The target is the ATP synthase epsilon chain from the Microgenomates group.

Target sequence: MQLKLDIITQEKHLLSDTVDQITAPAATGEVTILPNHIPLFTRLNDGIIRYRKGTTAIEYAVLGGFMDVAPGSHVTILADSAIRSADINLAKAEAAKAKAEAALQNKQSEVEFKLAEAALRKALLELKAARRHHGSNPLPSAA

Starting nanobody, numbered sequentially along the chain: DVQLVESGGGLVQPGGSLRLSCAASESIFSGYTMAWYRQGPGEQRELVAVIASRGYPFYADSVKGRFTISRDNAKNMVYLLMSNLRPEDTAVYYCNRLNSEPWGQGTQVTVSS

Predicted complex (target, then binder):
Amino acid sequence: MQLKLDIITQEKHLLSDTVDQITAPAATGEVTILPNHIPLFTRLNDGIIRYRKGTTAIEYAVLGGFMDVAPGSHVTILADSAIRSADINLAKAEAAKAKAEAALQNKQSEVEFKLAEAALRKALLELKAARRHHGSNPLPSAA
Amino acid sequence: DVQLVESGGGLVQPGGSLRLSCAASESIFSGYTMAWYRQGPGEQRELVAVIASRGYPFYADSVKGRFTISRDNAKNMVYLLMSNLRPEDTAVYYCNRLNSEPWGQGTQVTVSS
């Protein structure tokens, strides 16, 4: 059996898909959701959501997230920011890290400081997700 | 039968307010994340706001700060308070369980001077 997975950010309904299982970094620890899981609503740690569709595993970097597991095998991820690991531009994430680090070194208001901290956390997570995706074991060479 | 009923739409001048309501059957509503969508003339249906089963809200950027989604779990109701309405908010508004069957009839909102 399968799950319906929806990932929603403040900008859009990012993903709607049918998947076999979802693994998420819940506040109480990593959880795996299978079909017919009991209802659950939990905050997610900033981190990587993984889901499996057949032999394919797909990863999203998620910040500011909640997971809402409903009856009927429907899972919703609500997030301030989410991006598929394969879609992360590594150079842009490195630049965002550097910009945020520079902003934290400047004298600034509490609001500006909190914005820079959030940008840094986002950049660091995206770099982790991108490097994990590219650092996956390569397929064995037949030649 | 009827499992989702939207209401509260109407004609309003720019800058005005409306409160939309959605009555849902328990089987659609209970424990589920719910959403409001809208569809303008000749346009695709787009997400407006989302509310988790425990009441945590999310908003599309185009409506953030102007619209407020809420829910009443005891009554299986979802609401959308729309303020500072603009002509581009003109659409049929739908309450739904995240782009899934069944859909209601929707309620028309028209913002025009």

All structures and effects on binding described here are computed predictions, not measurements.

Is the T33K variant predicted to bind more strongly than the starting design? No, it appears to bind far more weakly. The binder's T33, in CDR1, hydrogen-bonds to target D68 and rests against target T76. With lysine, no reliable complex emerges. Although its charge could complement D68, its long chain probably does not fit where the short threonine sits.

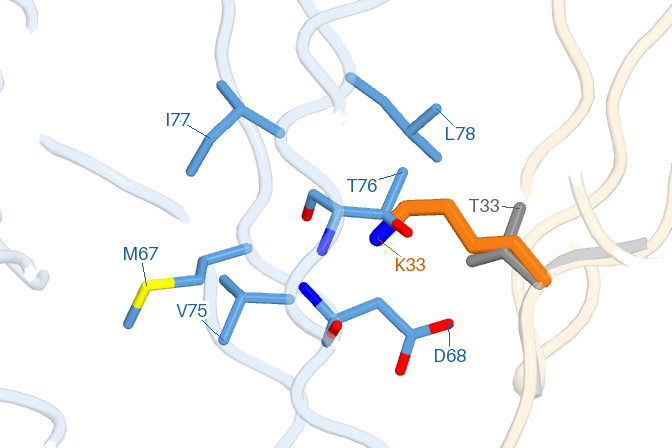
T33K overlaid on the earlier pose near target D68 and T76, with the old side chain gray, the new one orange and target residues blue. These views use one predicted model apiece and draw its polar contacts as dashes; the discussion ignores those that don't recur across predictions.

Could L98Y boost binding? No, it is predicted to reduce it sharply. The binder's L98, in CDR3, lies against target D6, I8, H74 and T76, and its backbone hydrogen-bonds to target K4. The tyrosine variant cannot be placed with confidence, which suggests that a large, rigid ring crowds this spot.

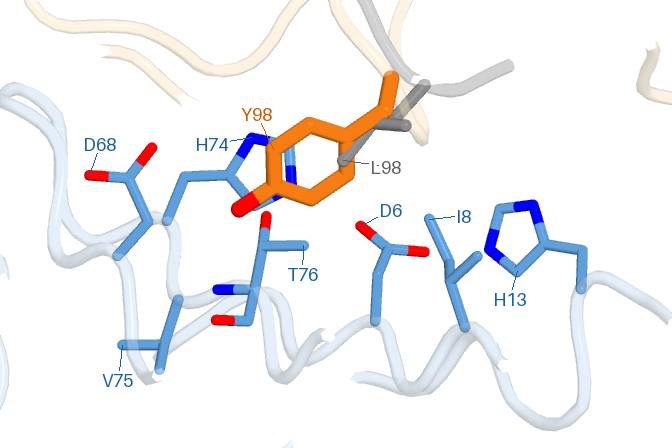
L98Y overlaid on the earlier pose, with target D6, I8, H74 and T76.

How do Y59F and L98F together alter recognition of the target? Predicted recognition worsens greatly. The binder's Y59, in CDR2, only grazes target Q10, whereas L98 is well embedded in the interface, and the variant has no dependable pose. A ring at 98 is the likelier cause, given the previous step, but the changes are not tested apart.

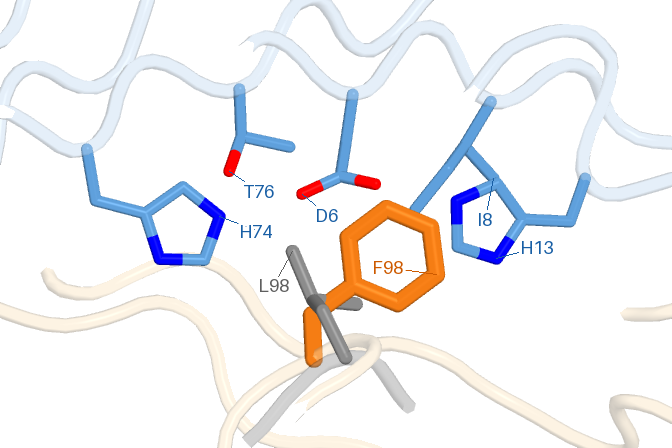
L98F overlaid on the earlier pose, with target D6, I8, H74 and T76.

Is the variant with Y59V and N99S worse at binding than the incumbent, still the starting design? No, it is predicted to be better, and both changes are kept. Binder V59 just brushes target Q10, as tyrosine did. In CDR3, N99 hardly reached target K4 and H13, but serine hydrogen-bonds to H13. Binder Y32 also gains a hydrogen bond to the backbone of target G72. These bonds may explain the gain, though neither change can take sole credit.

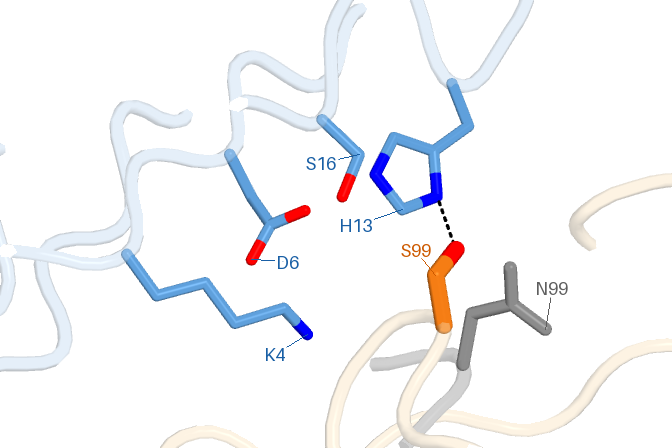
N99S with target K4, D6, H13 and S16.

Is the Y56F variant predicted to bind more strongly? No, it appears comparable, and the incumbent stays. Either ring at this CDR2 position lies against target F41 and F66, so the hydroxyl seems dispensable on this hydrophobic patch. Elsewhere, binder D61 comes close to the like charge of target E11.

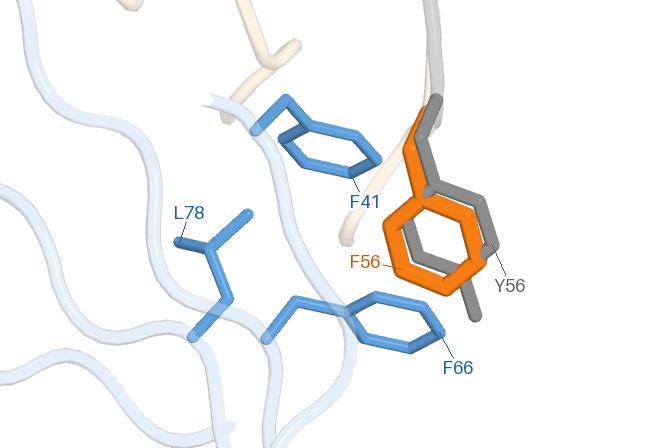
Y56F with target F41, F66 and L78.

Could G31V with R54M boost binding? No, the pair is expected to weaken it severely. The binder's G31, in CDR1, skims target V69, A70 and P71, while R54, in CDR2, leans on target F41. No trustworthy pose remains. Valine may restrict a loop that needs glycine's flexibility, or methionine may replace arginine poorly; this step cannot tell which.

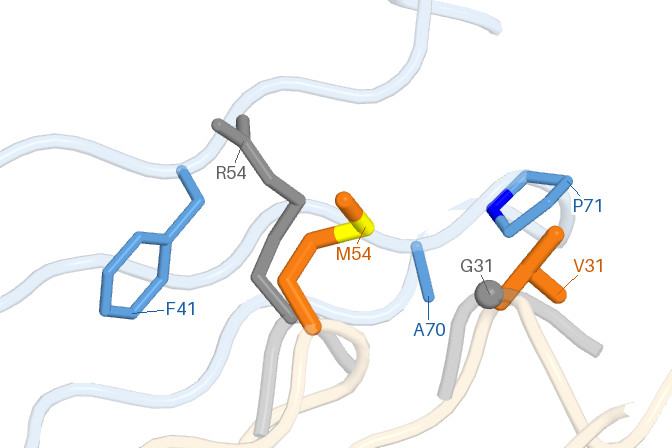
G31V and R54M overlaid on the earlier pose, with target F41, A70 and P71.

How do G31N and S99N alter recognition? It is predicted to become much worse. Binder N31 presses against target P71, and the restored N99 trades serine's bond to target H13 for a backbone bond to target K4. Binder Y32 loses its bond to target G72, and T33 its contact with target T76. CDR1 seems disturbed, but either change could contribute.

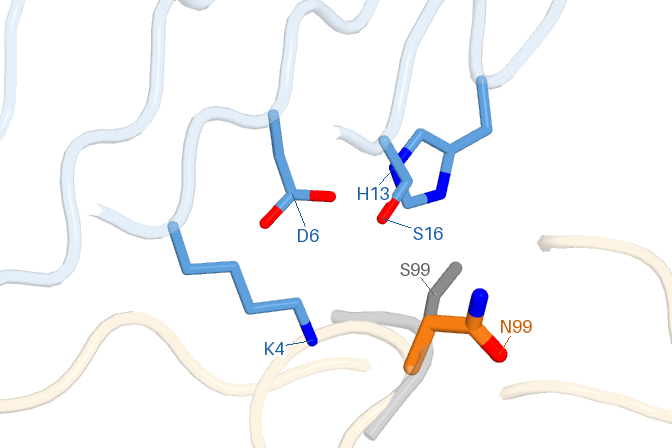
S99N with target K4, D6, H13 and S16.

Is the Y32D variant worse at binding than the incumbent? Yes, far worse by prediction. The binder's Y32, in CDR1, spreads across target A70, P71 and H74 and bonds to the G72 backbone. With aspartate, the binder finds no convincing position. A short, charged group presumably cannot replace that broad aromatic surface.

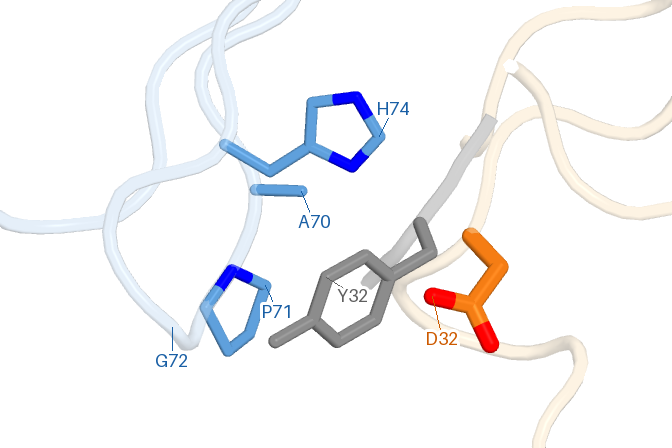
Y32D with target A70, P71, G72 and H74.

Is the G31F variant predicted to bind more strongly? No, it appears to bind more weakly. Where glycine made only glancing contact, the ring reaches target P39 and P71, but binder Y32 again loses its bond to target G72. Every replacement of G31 tried so far accompanies a loss, suggesting that a side chain here unsettles its neighbour.

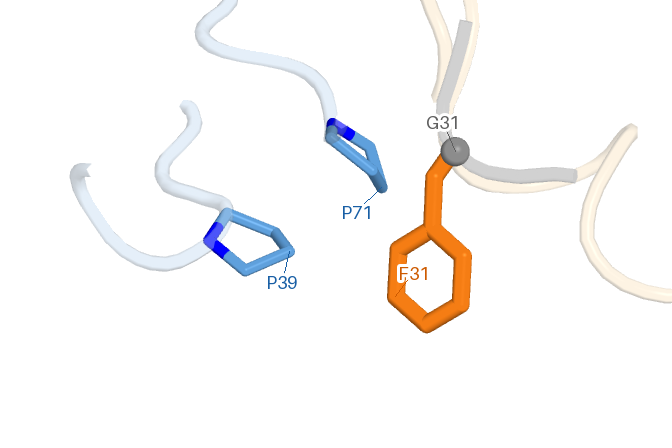
G31F with target P39 and P71.

Could L98P boost binding? Yes, it is predicted to, and proline joins the incumbent. Binder L98 had been touching target I8 and T76, with a backbone bond to K4. Proline gives up that bond and settles against target D6 and I8. The contacts alone do not explain the gain. Its compact ring may stiffen CDR3 in a useful shape while fitting where aromatic rings seemingly cannot.

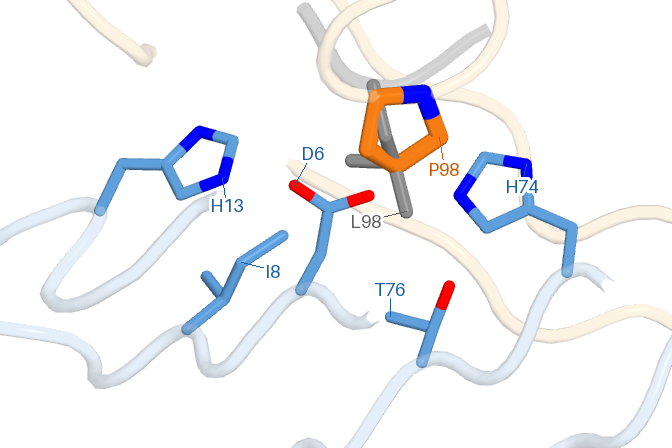
L98P with target D6, I8, H13, H74 and T76.

How does A52G alter recognition? Predicted recognition worsens. The binder's A52, in CDR2, nestles against target F41 and D68. Glycine loses F41 and is only loosely in touch with target D68 and L78, so the alanine methyl probably fills a small space worth filling.

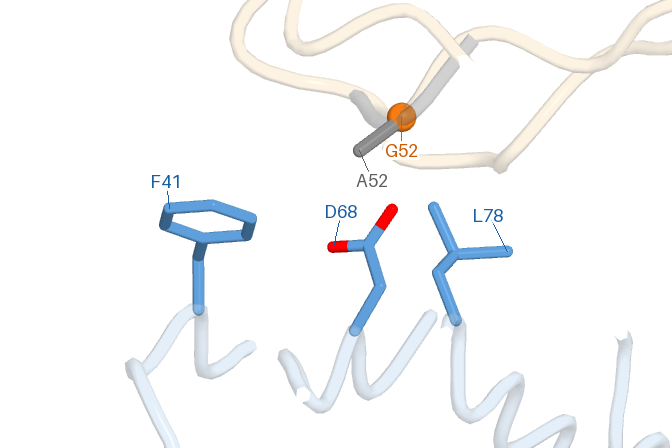
A52G with target F41, D68 and L78.

Is the A52T variant worse at binding than the incumbent? No, their predicted binding is comparable, and alanine stays. Threonine keeps the contacts with target F41 and D68 and adds L78. There appears to be room for a slightly larger, partly polar side chain, but no reward for it.

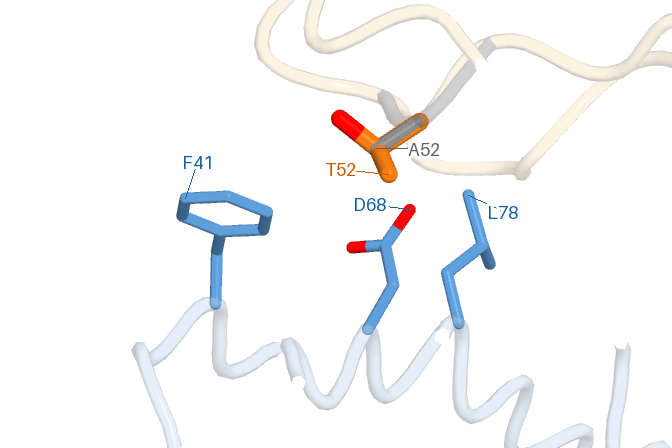
A52T with target F41, D68 and L78.

Is the variant with Y32R and Y56R predicted to bind more strongly? No, it appears far weaker. Binder R32 touches and hydrogen-bonds to target H74, but loses tyrosine's hold on A70, P71 and G72. Binder R56 keeps target F41 and adds F66, bringing a charge to a hydrophobic patch. The loss at 32 echoes Y32D, though both changes may cost something.

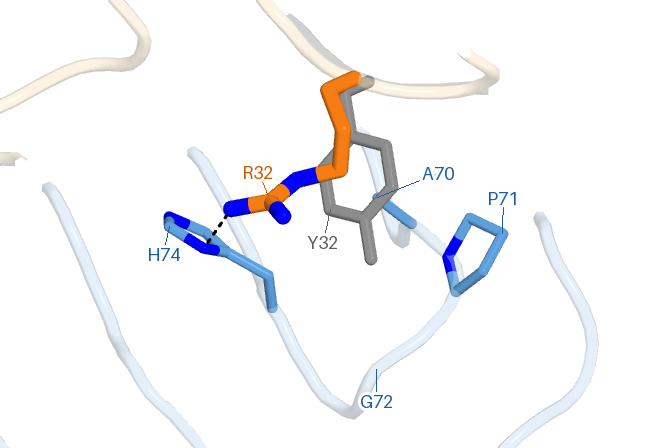
Y32R with target A70, P71, G72 and H74.

Could F58M boost binding? Yes, modelled binding improves, and the change is carried forward. The binder's F58, in CDR2, sits against target Q10, L78 and A79. Methionine keeps Q10 and L78, lets go of A79 and reaches I8 and T9. Its flexible, nonpolar chain may follow this surface more closely than a flat ring does.

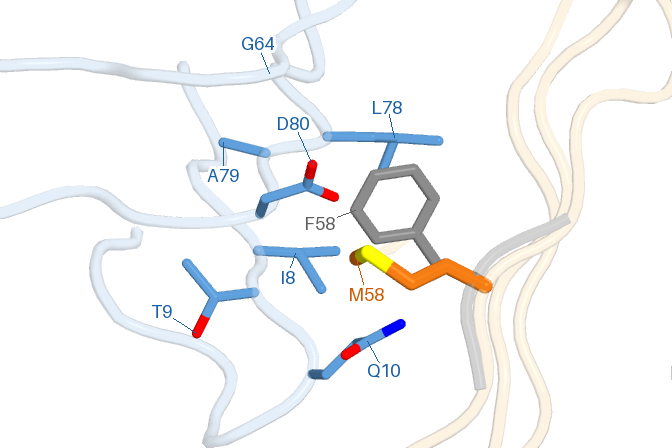
F58M with target I8, T9, Q10, L78 and A79.

How does A52V alter recognition? It is predicted to deteriorate sharply. Like threonine earlier, valine adds target L78 to alanine's contacts with F41 and D68, but binder S53 now loses its backbone hydrogen bond to D68. Size alone is an unlikely cause, since threonine is similarly shaped. A methyl in place of its hydroxyl may be unwelcome beside the aspartate, although the incumbent has also acquired M58 since that step.

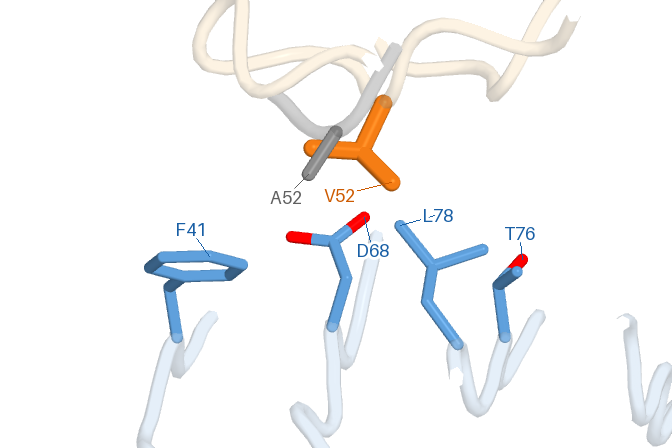
A52V with target F41, D68, T76 and L78.

Is the Y32V variant worse at binding than the incumbent? Yes, it is predicted to be much worse. Valine retains only target A70, losing P71, H74 and the bond to G72, and binder A52 slips away from target D68. Being hydrophobic is apparently not enough here without tyrosine's reach and hydrogen bonding.

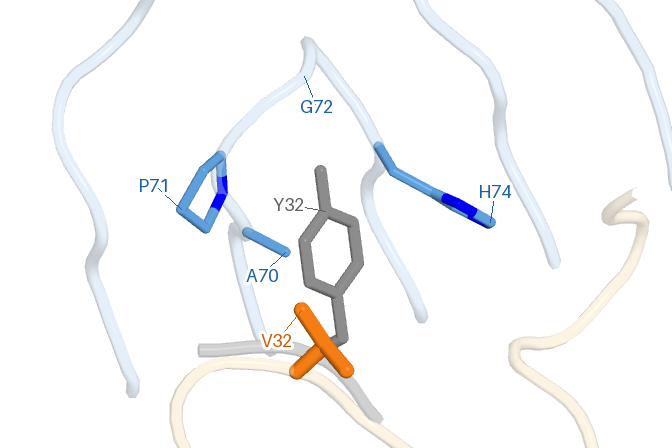
Y32V with target A70, P71, G72 and H74.

Is the T33F variant predicted to bind more strongly? No, it appears to bind far more weakly. The binder adopts a different pose, in which F33 meets target Q10, F66, L78, A79 and D80 instead of threonine's partners, D68 and T76. As with lysine, the original site probably cannot hold a large side chain.

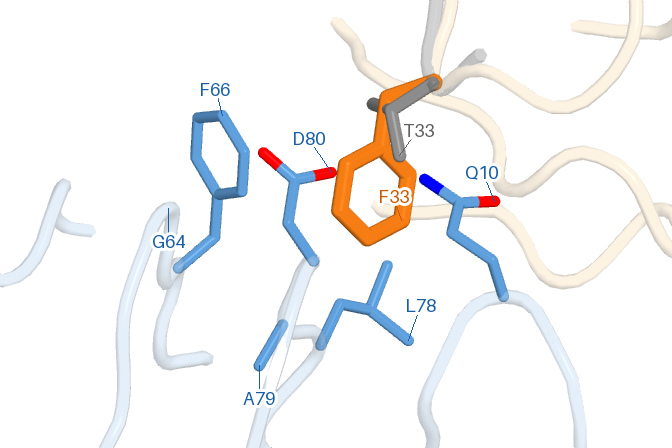
T33F with the old binder overlaid on the new pose, near target Q10, F66, L78, A79 and D80.

Which design comes out best overall? It is the one carrying F58M, Y59V, L98P and N99S, which has a confidently modelled interface and is predicted to bind far better than the start.

Final sequence: DVQLVESGGGLVQPGGSLRLSCAASESIFSGYTMAWYRQGPGEQRELVAVIASRGYPMVADSVKGRFTISRDNAKNMVYLLMSNLRPEDTAVYYCNRPSSEPWGQGTQVTVSS

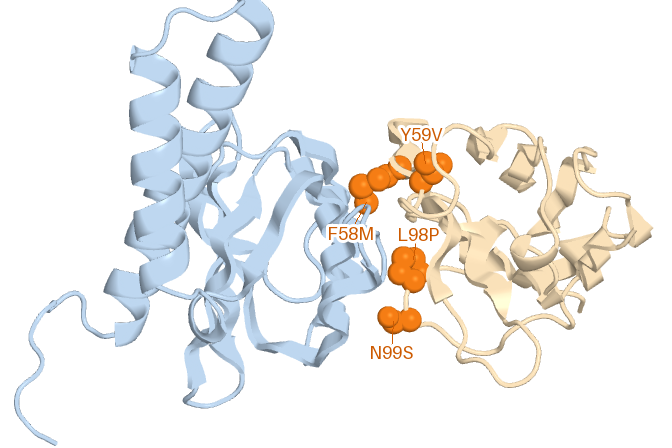
The final complex, with the target pale blue, the binder pale orange and side chains that differ from the start as orange spheres.

What does this target want from a binder? In CDR1, the predictions favor glycine at 31, tyrosine at 32 to cover target A70, P71 and H74 and bond to G72, and a small, polar threonine at 33 for target D68. In CDR2, they favor alanine or threonine at 52, beside S53 and its hydrogen bonds to D68. Either tyrosine or phenylalanine serves at 56 against target F41 and F66, and flexible methionine at 58 suits target I8, T9, Q10 and L78. In CDR3, they favor compact proline at 98 against target D6 and I8. Serine at 99, introduced together with V59, ends up hydrogen-bonding to target K4, D6, H13 and S16.

The predictions discourage bulk at binder position 33, aromatic rings at 98, glycine or valine at 52, and the replacements tried for G31 and Y32. Added contacts tend not to pay when they cost the hydrogen bonds to target D68 or G72.